Client: The target is a PIN domain-containing protein from Alphaproteobacteria.

Target sequence: MRCGVATSRPFFDTNVLVYLIASESARAQRSAAIMAAGGCVSVQVLNEFVSVTRRKQSLDWDAVEAWLDLFRSDLTVVPMTSETQARATAIARRRQINIYDATILAAAEQAGCDVVFTEDLQHGQVIGGLTIRNPFLDP

Starting nanobody: DVQLVESGGGLVQPGGSLRLSCAASESLASIPVVAWYRQGPGEQRELVAVITNRGHTYYADSVKGRFTISRDNAKNMVYLLMSNLRPEDTAVYYCNRFYKEPWGQGTQVTVSS

Here is the predicted structure of the unmutated complex.
Amino acid sequence: MRCGVATSRPFFDTNVLVYLIASESARAQRSAAIMAAGGCVSVQVLNEFVSVTRRKQSLDWDAVEAWLDLFRSDLTVVPMTSETQARATAIARRRQINIYDATILAAAEQAGCDVVFTEDLQHGQVIGGLTIRNPFLDP
Amino acid sequence: DVQLVESGGGLVQPGGSLRLSCAASESLASIPVVAWYRQGPGEQRELVAVITNRGHTYYADSVKGRFTISRDNAKNMVYLLMSNLRPEDTAVYYCNRFYKEPWGQGTQVTVSS
């Protein structure tokens, strides 16, 4: 059956997670604030977190594992299925957006989210039942 | 609900060492992540170190090589061993899960001559 009706259920794009470890305290605090009540990420987001932090922040594997343990304990990790992928291609085609952004939207939809926090899509857009928010535009 | 209570703060000279303690009200083994944070005067609270129940650790760049986080599940304790302390380490230190309300009262560390 469908999961229960929630008042708000956010989905977090990769950059929200990456900023938790960035040296800029304001972005880290903003990421922590929007994640405080929990929310969702996908397996794709976790994999992108690993890729970015290994390459750009030079985190060793122990540090990466520590962050992944935190995310898996505090967030709902949305599984990625062939159904998710099929939905992502439909969104990409209809909205003329890249497959990786479309996959974030598909995963958020399937998790029953109502807001997606990201820098990579237009702030304020409504795509299906999802509101796109860039949390770093508001000082 | 798990409560985490900080202790062990105090006044220490630059270059000195101090060990902070974080006591868990329930079995620490069932708490996946514990972290230390600090908040200096007029500053935002910042993450200092993380330890997971799988034993993985993370340290902020500002403390890496000087601070060591550890956990002792048998005693339900998480520790922060702070070495080679500097005046900029002066702060109230908190232990918590990931940014979860409510925060404890913290423990004051003051590094001054």

Consultant: None of these binders has been made or tested, so every structure and binding effect is a prediction.

Client: Numbering each chain sequentially, what does mutating the binder's Val50 to Met, Arg54 to Thr and Tyr99 to Gly do to affinity?

Consultant: It sharply reduces predicted affinity, leaving no reliable pose. In CDR2, Val50 has no steady contact, while Arg54 forms salt bridges with the target's Glu65 and Asp69. Tyr99 in CDR3 rests on the target's Ala32. Losing both charge and ring could be costly, but the three effects cannot be separated.

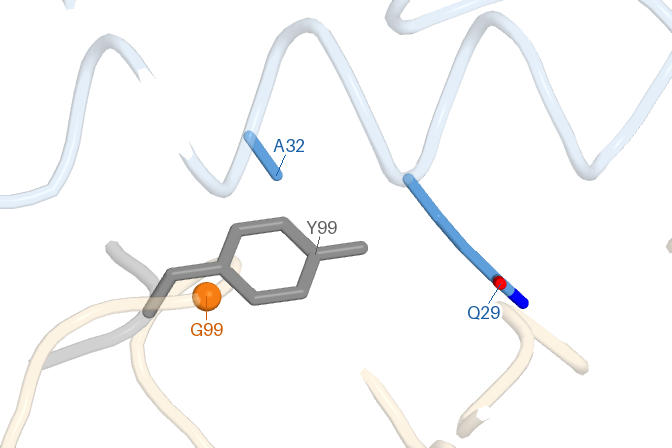
Tyr99 to Gly near the target's Gln29 and Ala32, with the old side chain gray, the new orange and target residues blue. These views use one predicted model apiece and draw its polar contacts as dashes; the text counts only contacts that most of the models share.

Client: Does the design with Pro32 to Leu, Thr52 to Glu and Gly55 to Leu enhance binding?

Consultant: No, predicted binding is far weaker, with no dependable pose. Pro32 in CDR1 originally touches the target's Ser73, and Gly55 grazes its Asp62. Thr52 lies against the target's Ala66 and hydrogen-bonds to Asp69, so glutamate there might bring two negative charges together.

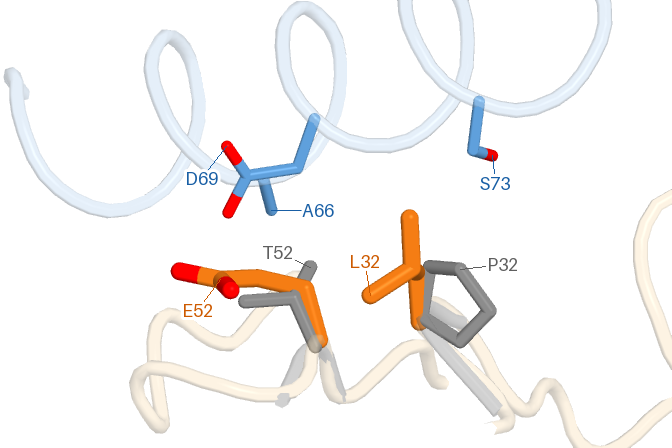
Thr52 to Glu and Pro32 to Leu, overlaid on the earlier pose, with the target's Ala66, Asp69 and Ser73.

Client: Does His56 to Gly leave less affinity than the running best has?

Consultant: Yes, less is predicted. His56 in CDR2 hydrogen-bonds to the target's Asp62 and sits against Glu65 and Ala66, whereas glycine only brushes that helix. The binder's Thr57 also loses its hydrogen bonds to Asp62, suggesting that histidine helps position the loop.

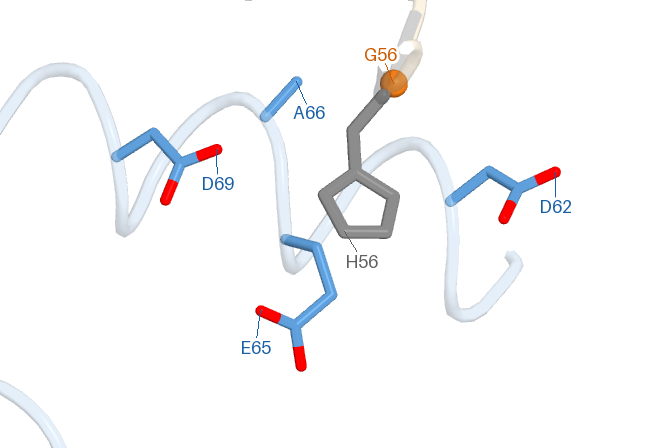
His56 to Gly beside the target's Asp62, Glu65, Ala66 and Asp69.

Client: With Thr52 to Asp, Tyr58 to Arg and Phe98 to Tyr, is binding tighter or looser?

Consultant: Much looser in the prediction, and no convincing pose emerges. Aspartate would face the target's acidic Asp69. Tyr58 in CDR2 normally covers the target's Ala63 and Trp67, and Phe98 in CDR3 its Leu20 and Leu70. Adding a charge or hydroxyl to those greasy patches could also hurt.

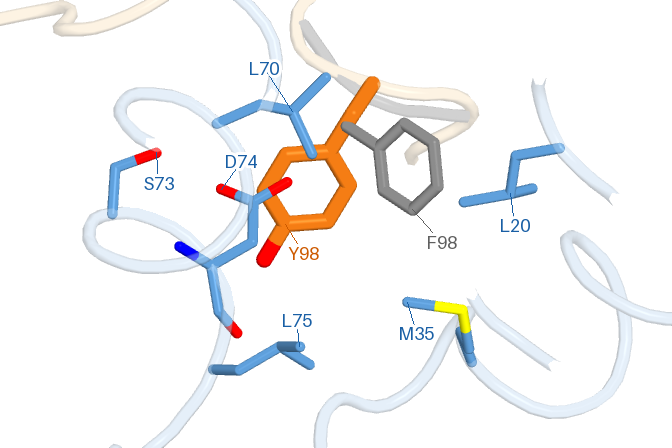
Phe98 to Tyr, overlaid on the earlier pose, near the target's Leu20, Met35, Leu70 and Ser73.

Client: What does Tyr58 to Met do to affinity?

Consultant: It reduces the computed affinity. Methionine keeps the target's Trp67 but lets go of Ala63, and the pose shifts. The binder's Val33 picks up Trp67, framework Leu47 loses it, and Pro32 slides from the target's Ser73 to Asp69 and Leu70. A flexible chain seems to seat the binder less well than a flat ring.

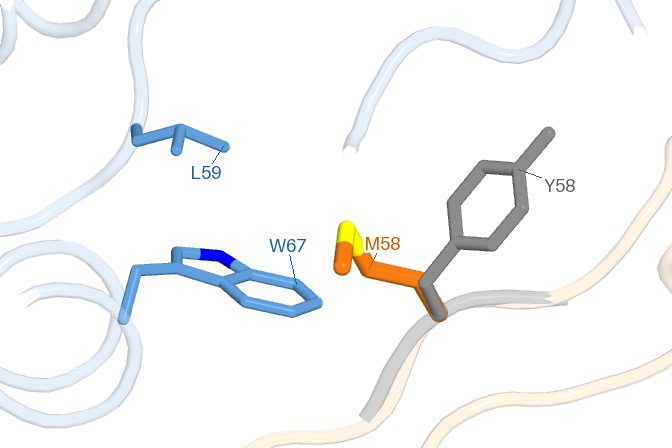
Tyr58 to Met by the target's Leu59 and Trp67, with the old binder laid onto the new pose.

Client: Do Val33 to Ile, Thr52 to Asn and Thr57 to Val together enhance binding?

Consultant: No, modelled binding drops steeply. Ile33 in CDR1 still meets the target's Leu70, and Asn52 keeps the hydrogen bond to Asp69 but not the packing. Val57 has no hydroxyl, and all the hydrogen bonds from binder positions 56 and 57 to the target's Asp62 disappear. That loss plausibly outweighs a few new contacts elsewhere.

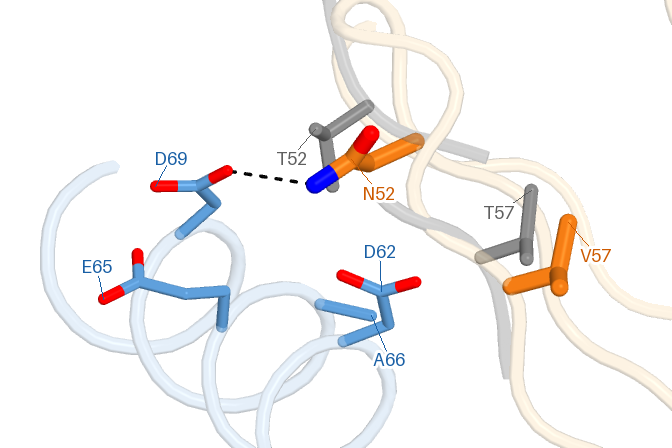
Thr52 to Asn and Thr57 to Val along the target's Asp62, Glu65, Ala66 and Asp69.

Client: Does the Thr52 to Ser design retain less affinity than the running best?

Consultant: No, it is predicted to hold more, and becomes the running best. Serine gives up the target's Ala66 but still hydrogen-bonds to Asp69. Dropping the methyl may let the binder settle closer: its Val33 now meets Asp69, His56 packs against Asp62, and Lys100 in CDR3 hydrogen-bonds to the backbone of the target's Ala36.

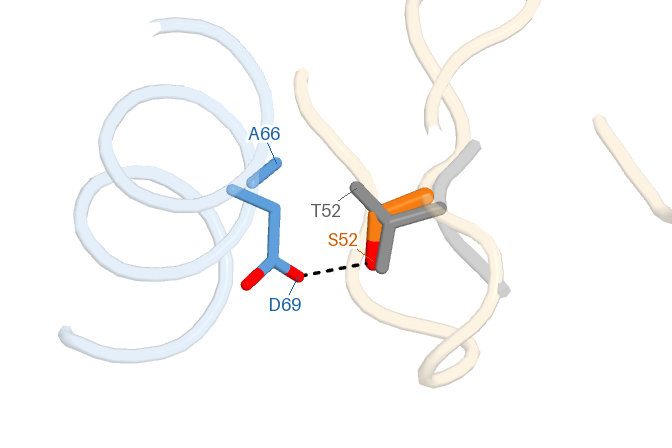
Thr52 to Ser next to the target's Ala66 and Asp69.

Client: Does Val50 to Ile make binding tighter or looser?

Consultant: Tighter, by prediction, so Ile50 joins Ser52 in the running best. Valine only skims the target's Ala66, whereas isoleucine reaches its Trp67. The extra carbon probably fills a hydrophobic gap beside the indole ring.

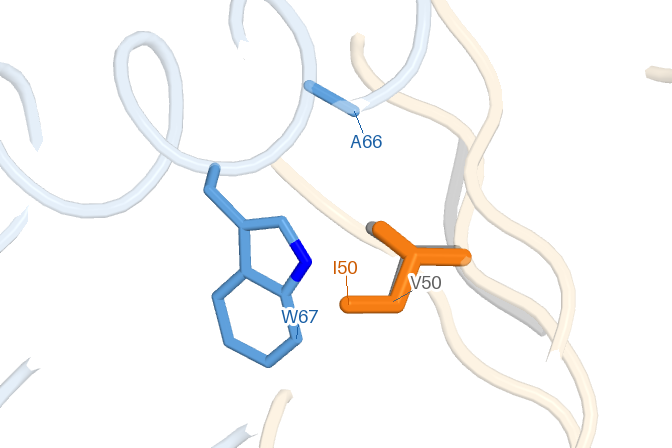
Val50 to Ile with the target's Ala66 and Trp67.

Client: What happens to affinity with Ile50 to Val, Ser52 to Thr and Gly55 to Glu?

Consultant: Predicted affinity falls. Val50 loses the target's Trp67, Thr52 returns to Ala66 while still bonding to Asp69, and Glu55, like glycine, scarcely reaches Asp62. Undoing two favorable mutations could explain the result without any harm from glutamate.

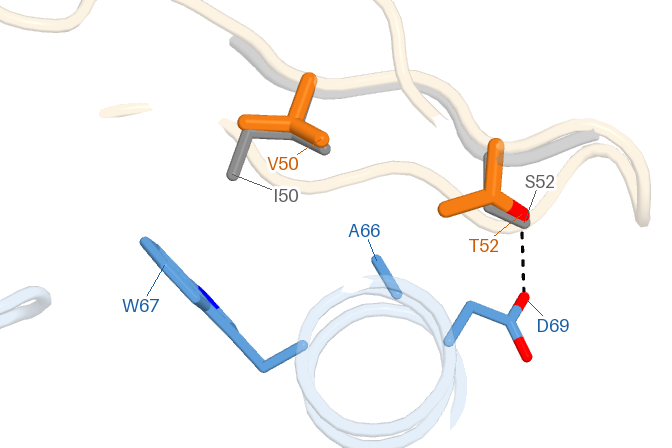
Ser52 to Thr and Ile50 to Val facing the target's Ala66, Trp67 and Asp69.

Client: Does Pro32 to Lys enhance binding?

Consultant: No, computed binding is essentially unaltered, and Pro32 stays. Lysine leans on the target's Ser73 as proline does, and its charge finds no salt bridge, even with the target's Asp74 nearby.

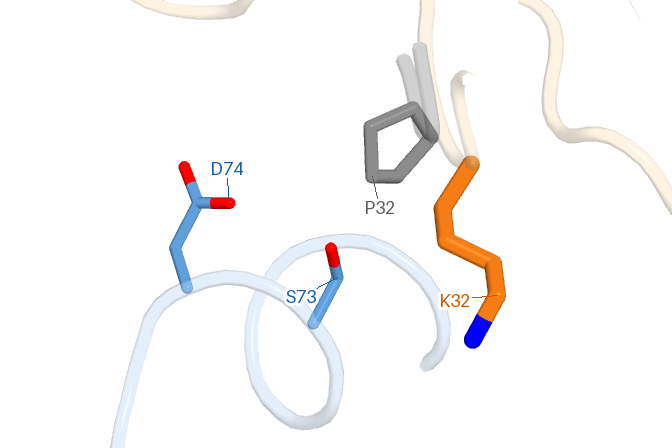
Pro32 to Lys near the target's Ser73 and Asp74.

Client: Does the Arg54 to Lys design retain less affinity?

Consultant: No, about the same is expected, and Arg54 stays. Lysine keeps the salt bridge to the target's Asp69 and loses the one to Glu65, which therefore seems dispensable. Both side chains sit close to the like charge of the target's Arg72.

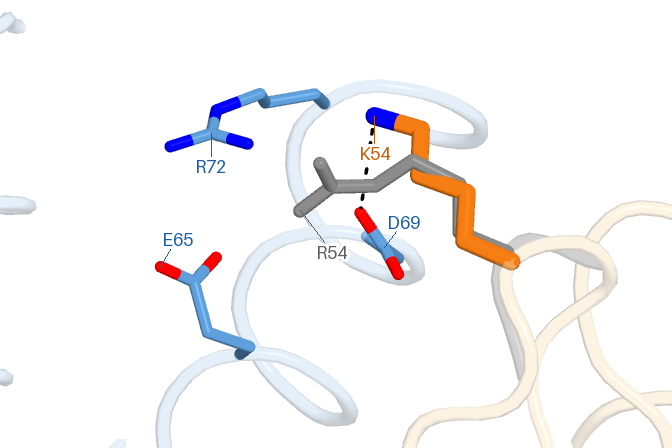
Arg54 to Lys among the target's Glu65, Asp69 and Arg72.

Client: Is binding tighter or looser with Gly55 to Leu alone?

Consultant: Neither; it is predicted to bind about as well, and Gly55 stays. Glycine hardly reaches the target's Asp62, and leucine makes no lasting contact. This tolerance suggests that the earlier design containing Leu55 suffered from its other mutations.

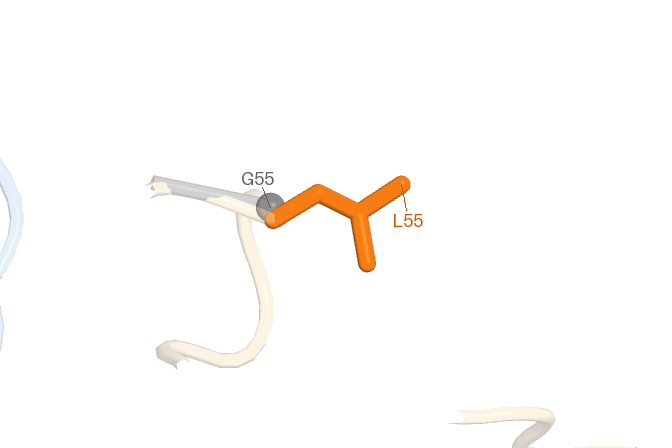
Gly55 to Leu, with no target residue close enough to draw.

Client: What do Pro32 to Asn, Tyr58 to Trp and Phe98 to Val do to affinity?

Consultant: They raise predicted affinity, and all three enter the running best. Asn32 adds hydrogen bonds to the target's Ser73 and the backbone of Asp69, which proline cannot donate. Trp58 retains tyrosine's contacts, by now the target's Leu59, Ala63 and Trp67, and extends to Ile21. Val98 keeps Leu70 but gives up Leu20 and Trp67, while the binder's Tyr99 takes up Leu20. The credit belongs to the combination.

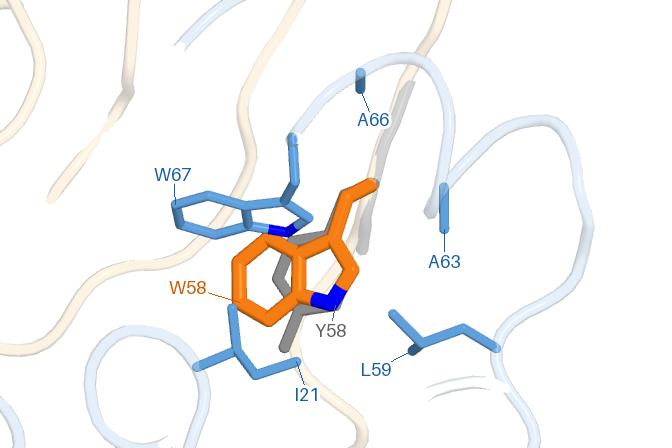
Tyr58 to Trp against the target's Ile21, Leu59, Ala63, Ala66 and Trp67.

Client: Does Lys100 to Trp enhance binding?

Consultant: No, modelled binding hardly changes, so Lys100 remains. Its hydrogen bond to the backbone of the target's Ala36 disappears, and tryptophan finds no steady partner. That bond apparently contributes little.

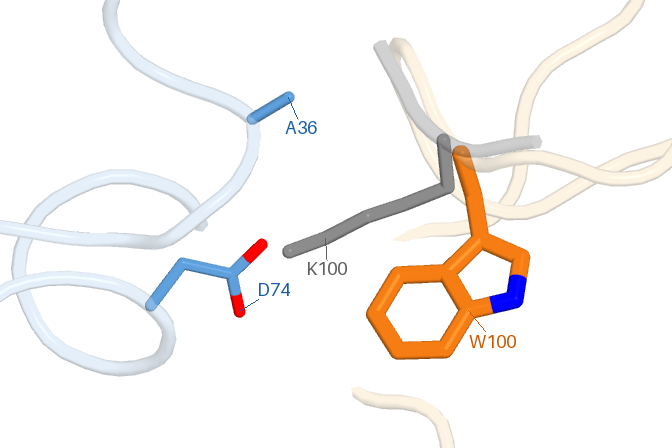
Lys100 to Trp near the target's Ala36 and Asp74.

Client: Does the design with Val33 to Arg, Thr57 to Trp and Lys100 to Tyr retain less affinity?

Consultant: Yes, far less is predicted, with no trustworthy pose. Val33 fits against the target's Asp69 and Leu70, and Thr57 hydrogen-bonds to its Asp62 and the backbone of Ala63. Bulky replacements could disrupt either site. Losing Lys100's bond to Ala36 is a weaker suspect, since tryptophan is tolerated there.

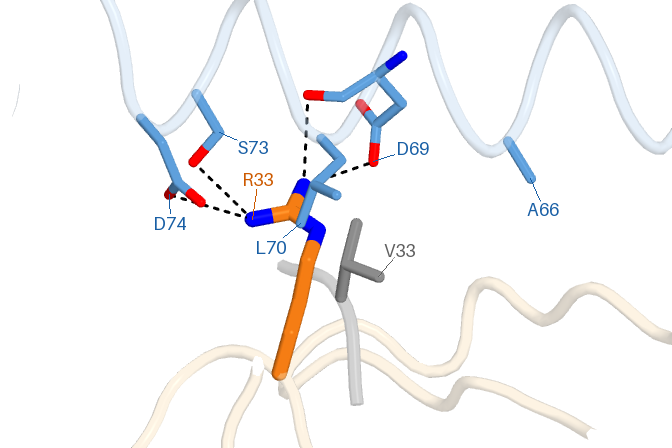
Val33 to Arg by the target's Ala66, Asp69, Leu70, Ser73 and Asp74.

Client: Do Ile50 to Val, Trp58 to Tyr and Tyr99 to Asp give tighter or looser binding?

Consultant: Far looser, according to the prediction. Val50 loses the target's Ala66, and Tyr58 loses its Ile21. Tyr99 in the running best spans the target's Leu20, Ala32, Met35, Ala36 and Leu70, of which aspartate keeps only Ala32. A new salt bridge from the binder's Lys100 to the target's Asp74 apparently cannot offset so much lost hydrophobic packing.

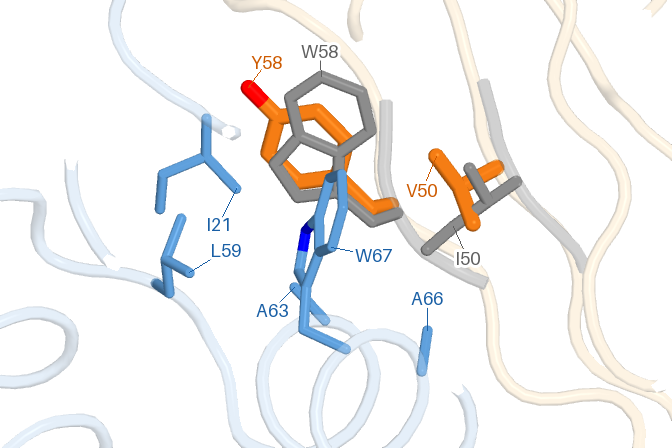
Trp58 to Tyr and Ile50 to Val with the target's Ile21, Leu59, Ala63, Ala66 and Trp67.

Client: What is the effect on affinity of Val33 to Arg, Arg54 to Lys and His56 to Tyr?

Consultant: A large predicted reduction. Arg33 keeps the target's Leu70 and trades Asp69 for a salt bridge with Asp74, while Lys54 pairs with Asp69 but not Glu65. Tyr56 preserves histidine's packing, yet neither it nor Thr57 hydrogen-bonds to the target's Asp62. Since Lys54 alone is neutral, suspicion falls on the other two mutations.

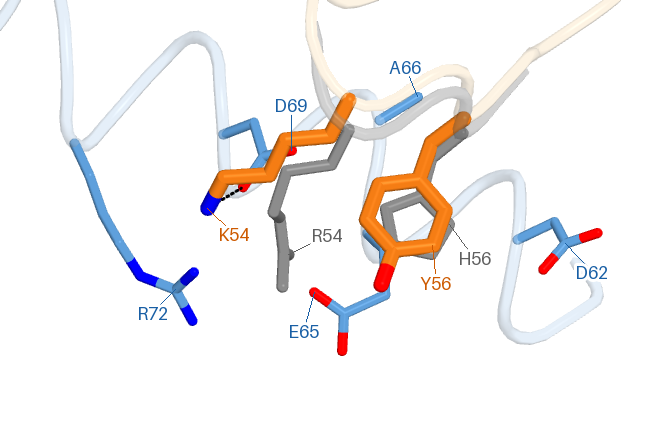
His56 to Tyr and Arg54 to Lys near the target's Asp62, Glu65, Ala66, Asp69 and Arg72.

Client: Does Tyr99 to Gln enhance binding?

Consultant: No, it reduces predicted binding. Glutamine holds on to the target's Ala32 but loses Leu20, Met35, Ala36 and Leu70. This largely nonpolar patch seems to need the ring, consistent with the poorer designs carrying glycine or aspartate here.

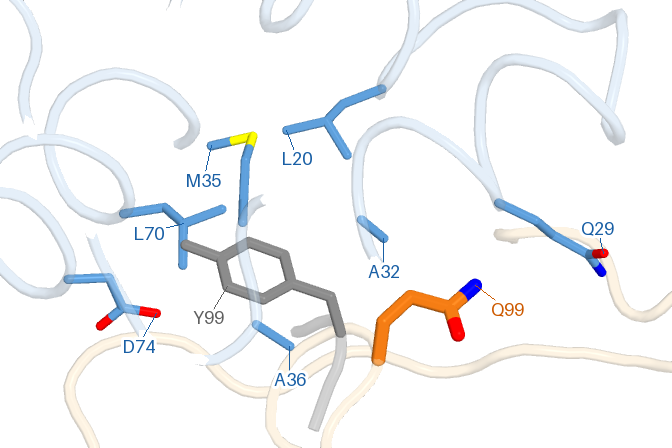
Tyr99 to Gln by the target's Leu20, Ala32, Met35, Ala36 and Leu70.

Client: Which design is best overall?

Consultant: The one carrying Pro32 to Asn, Val50 to Ile, Thr52 to Ser, Tyr58 to Trp and Phe98 to Val. It is predicted to bind far better than the starting nanobody, with a confidently modelled interface.

Final sequence: DVQLVESGGGLVQPGGSLRLSCAASESLASINVVAWYRQGPGEQRELVAIISNRGHTWYADSVKGRFTISRDNAKNMVYLLMSNLRPEDTAVYYCNRVYKEPWGQGTQVTVSS

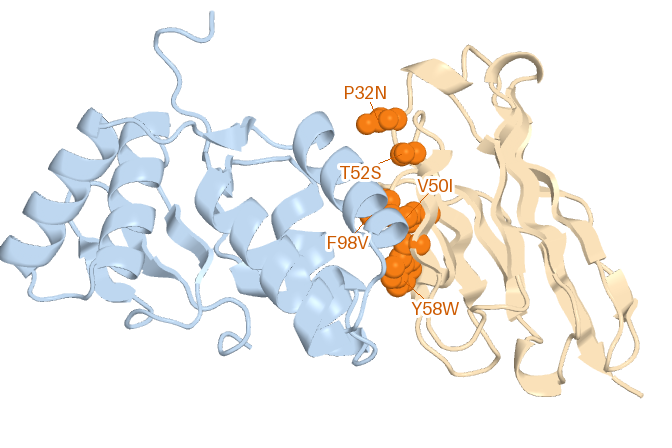
The whole final complex, with the target pale blue, the binder pale orange and side chains that differ from the start as orange spheres.

Client: What does this target want from a binder?

Consultant: The predictions favor covering two hydrophobic patches. Around the target's Trp67, that means isoleucine at binder position 50 and a large aromatic at 58, supported by framework Leu47. Around its Leu20, Met35 and Leu70, it means a ring at 99, with compact valines at 33 and 98 on Leu70.

Along the acidic side of the target's helix, they favor hydrogen-bond donors and a positive charge: His56 and Thr57 for Asp62, and a small Ser52 plus arginine or lysine at 54 for Asp69. In the best combination, Asn32 also bonds to the target's Ser73, and framework Gln44 to its Ser25 and Gln29. Binder positions 55 and 100 appear to have room for variation.

The predictions disfavor removing the ring at 58 or 99 and breaking the hydrogen bonds to Asp62. Acids at 52 and arginine at 33 also look best avoided, though those appear only alongside other mutations.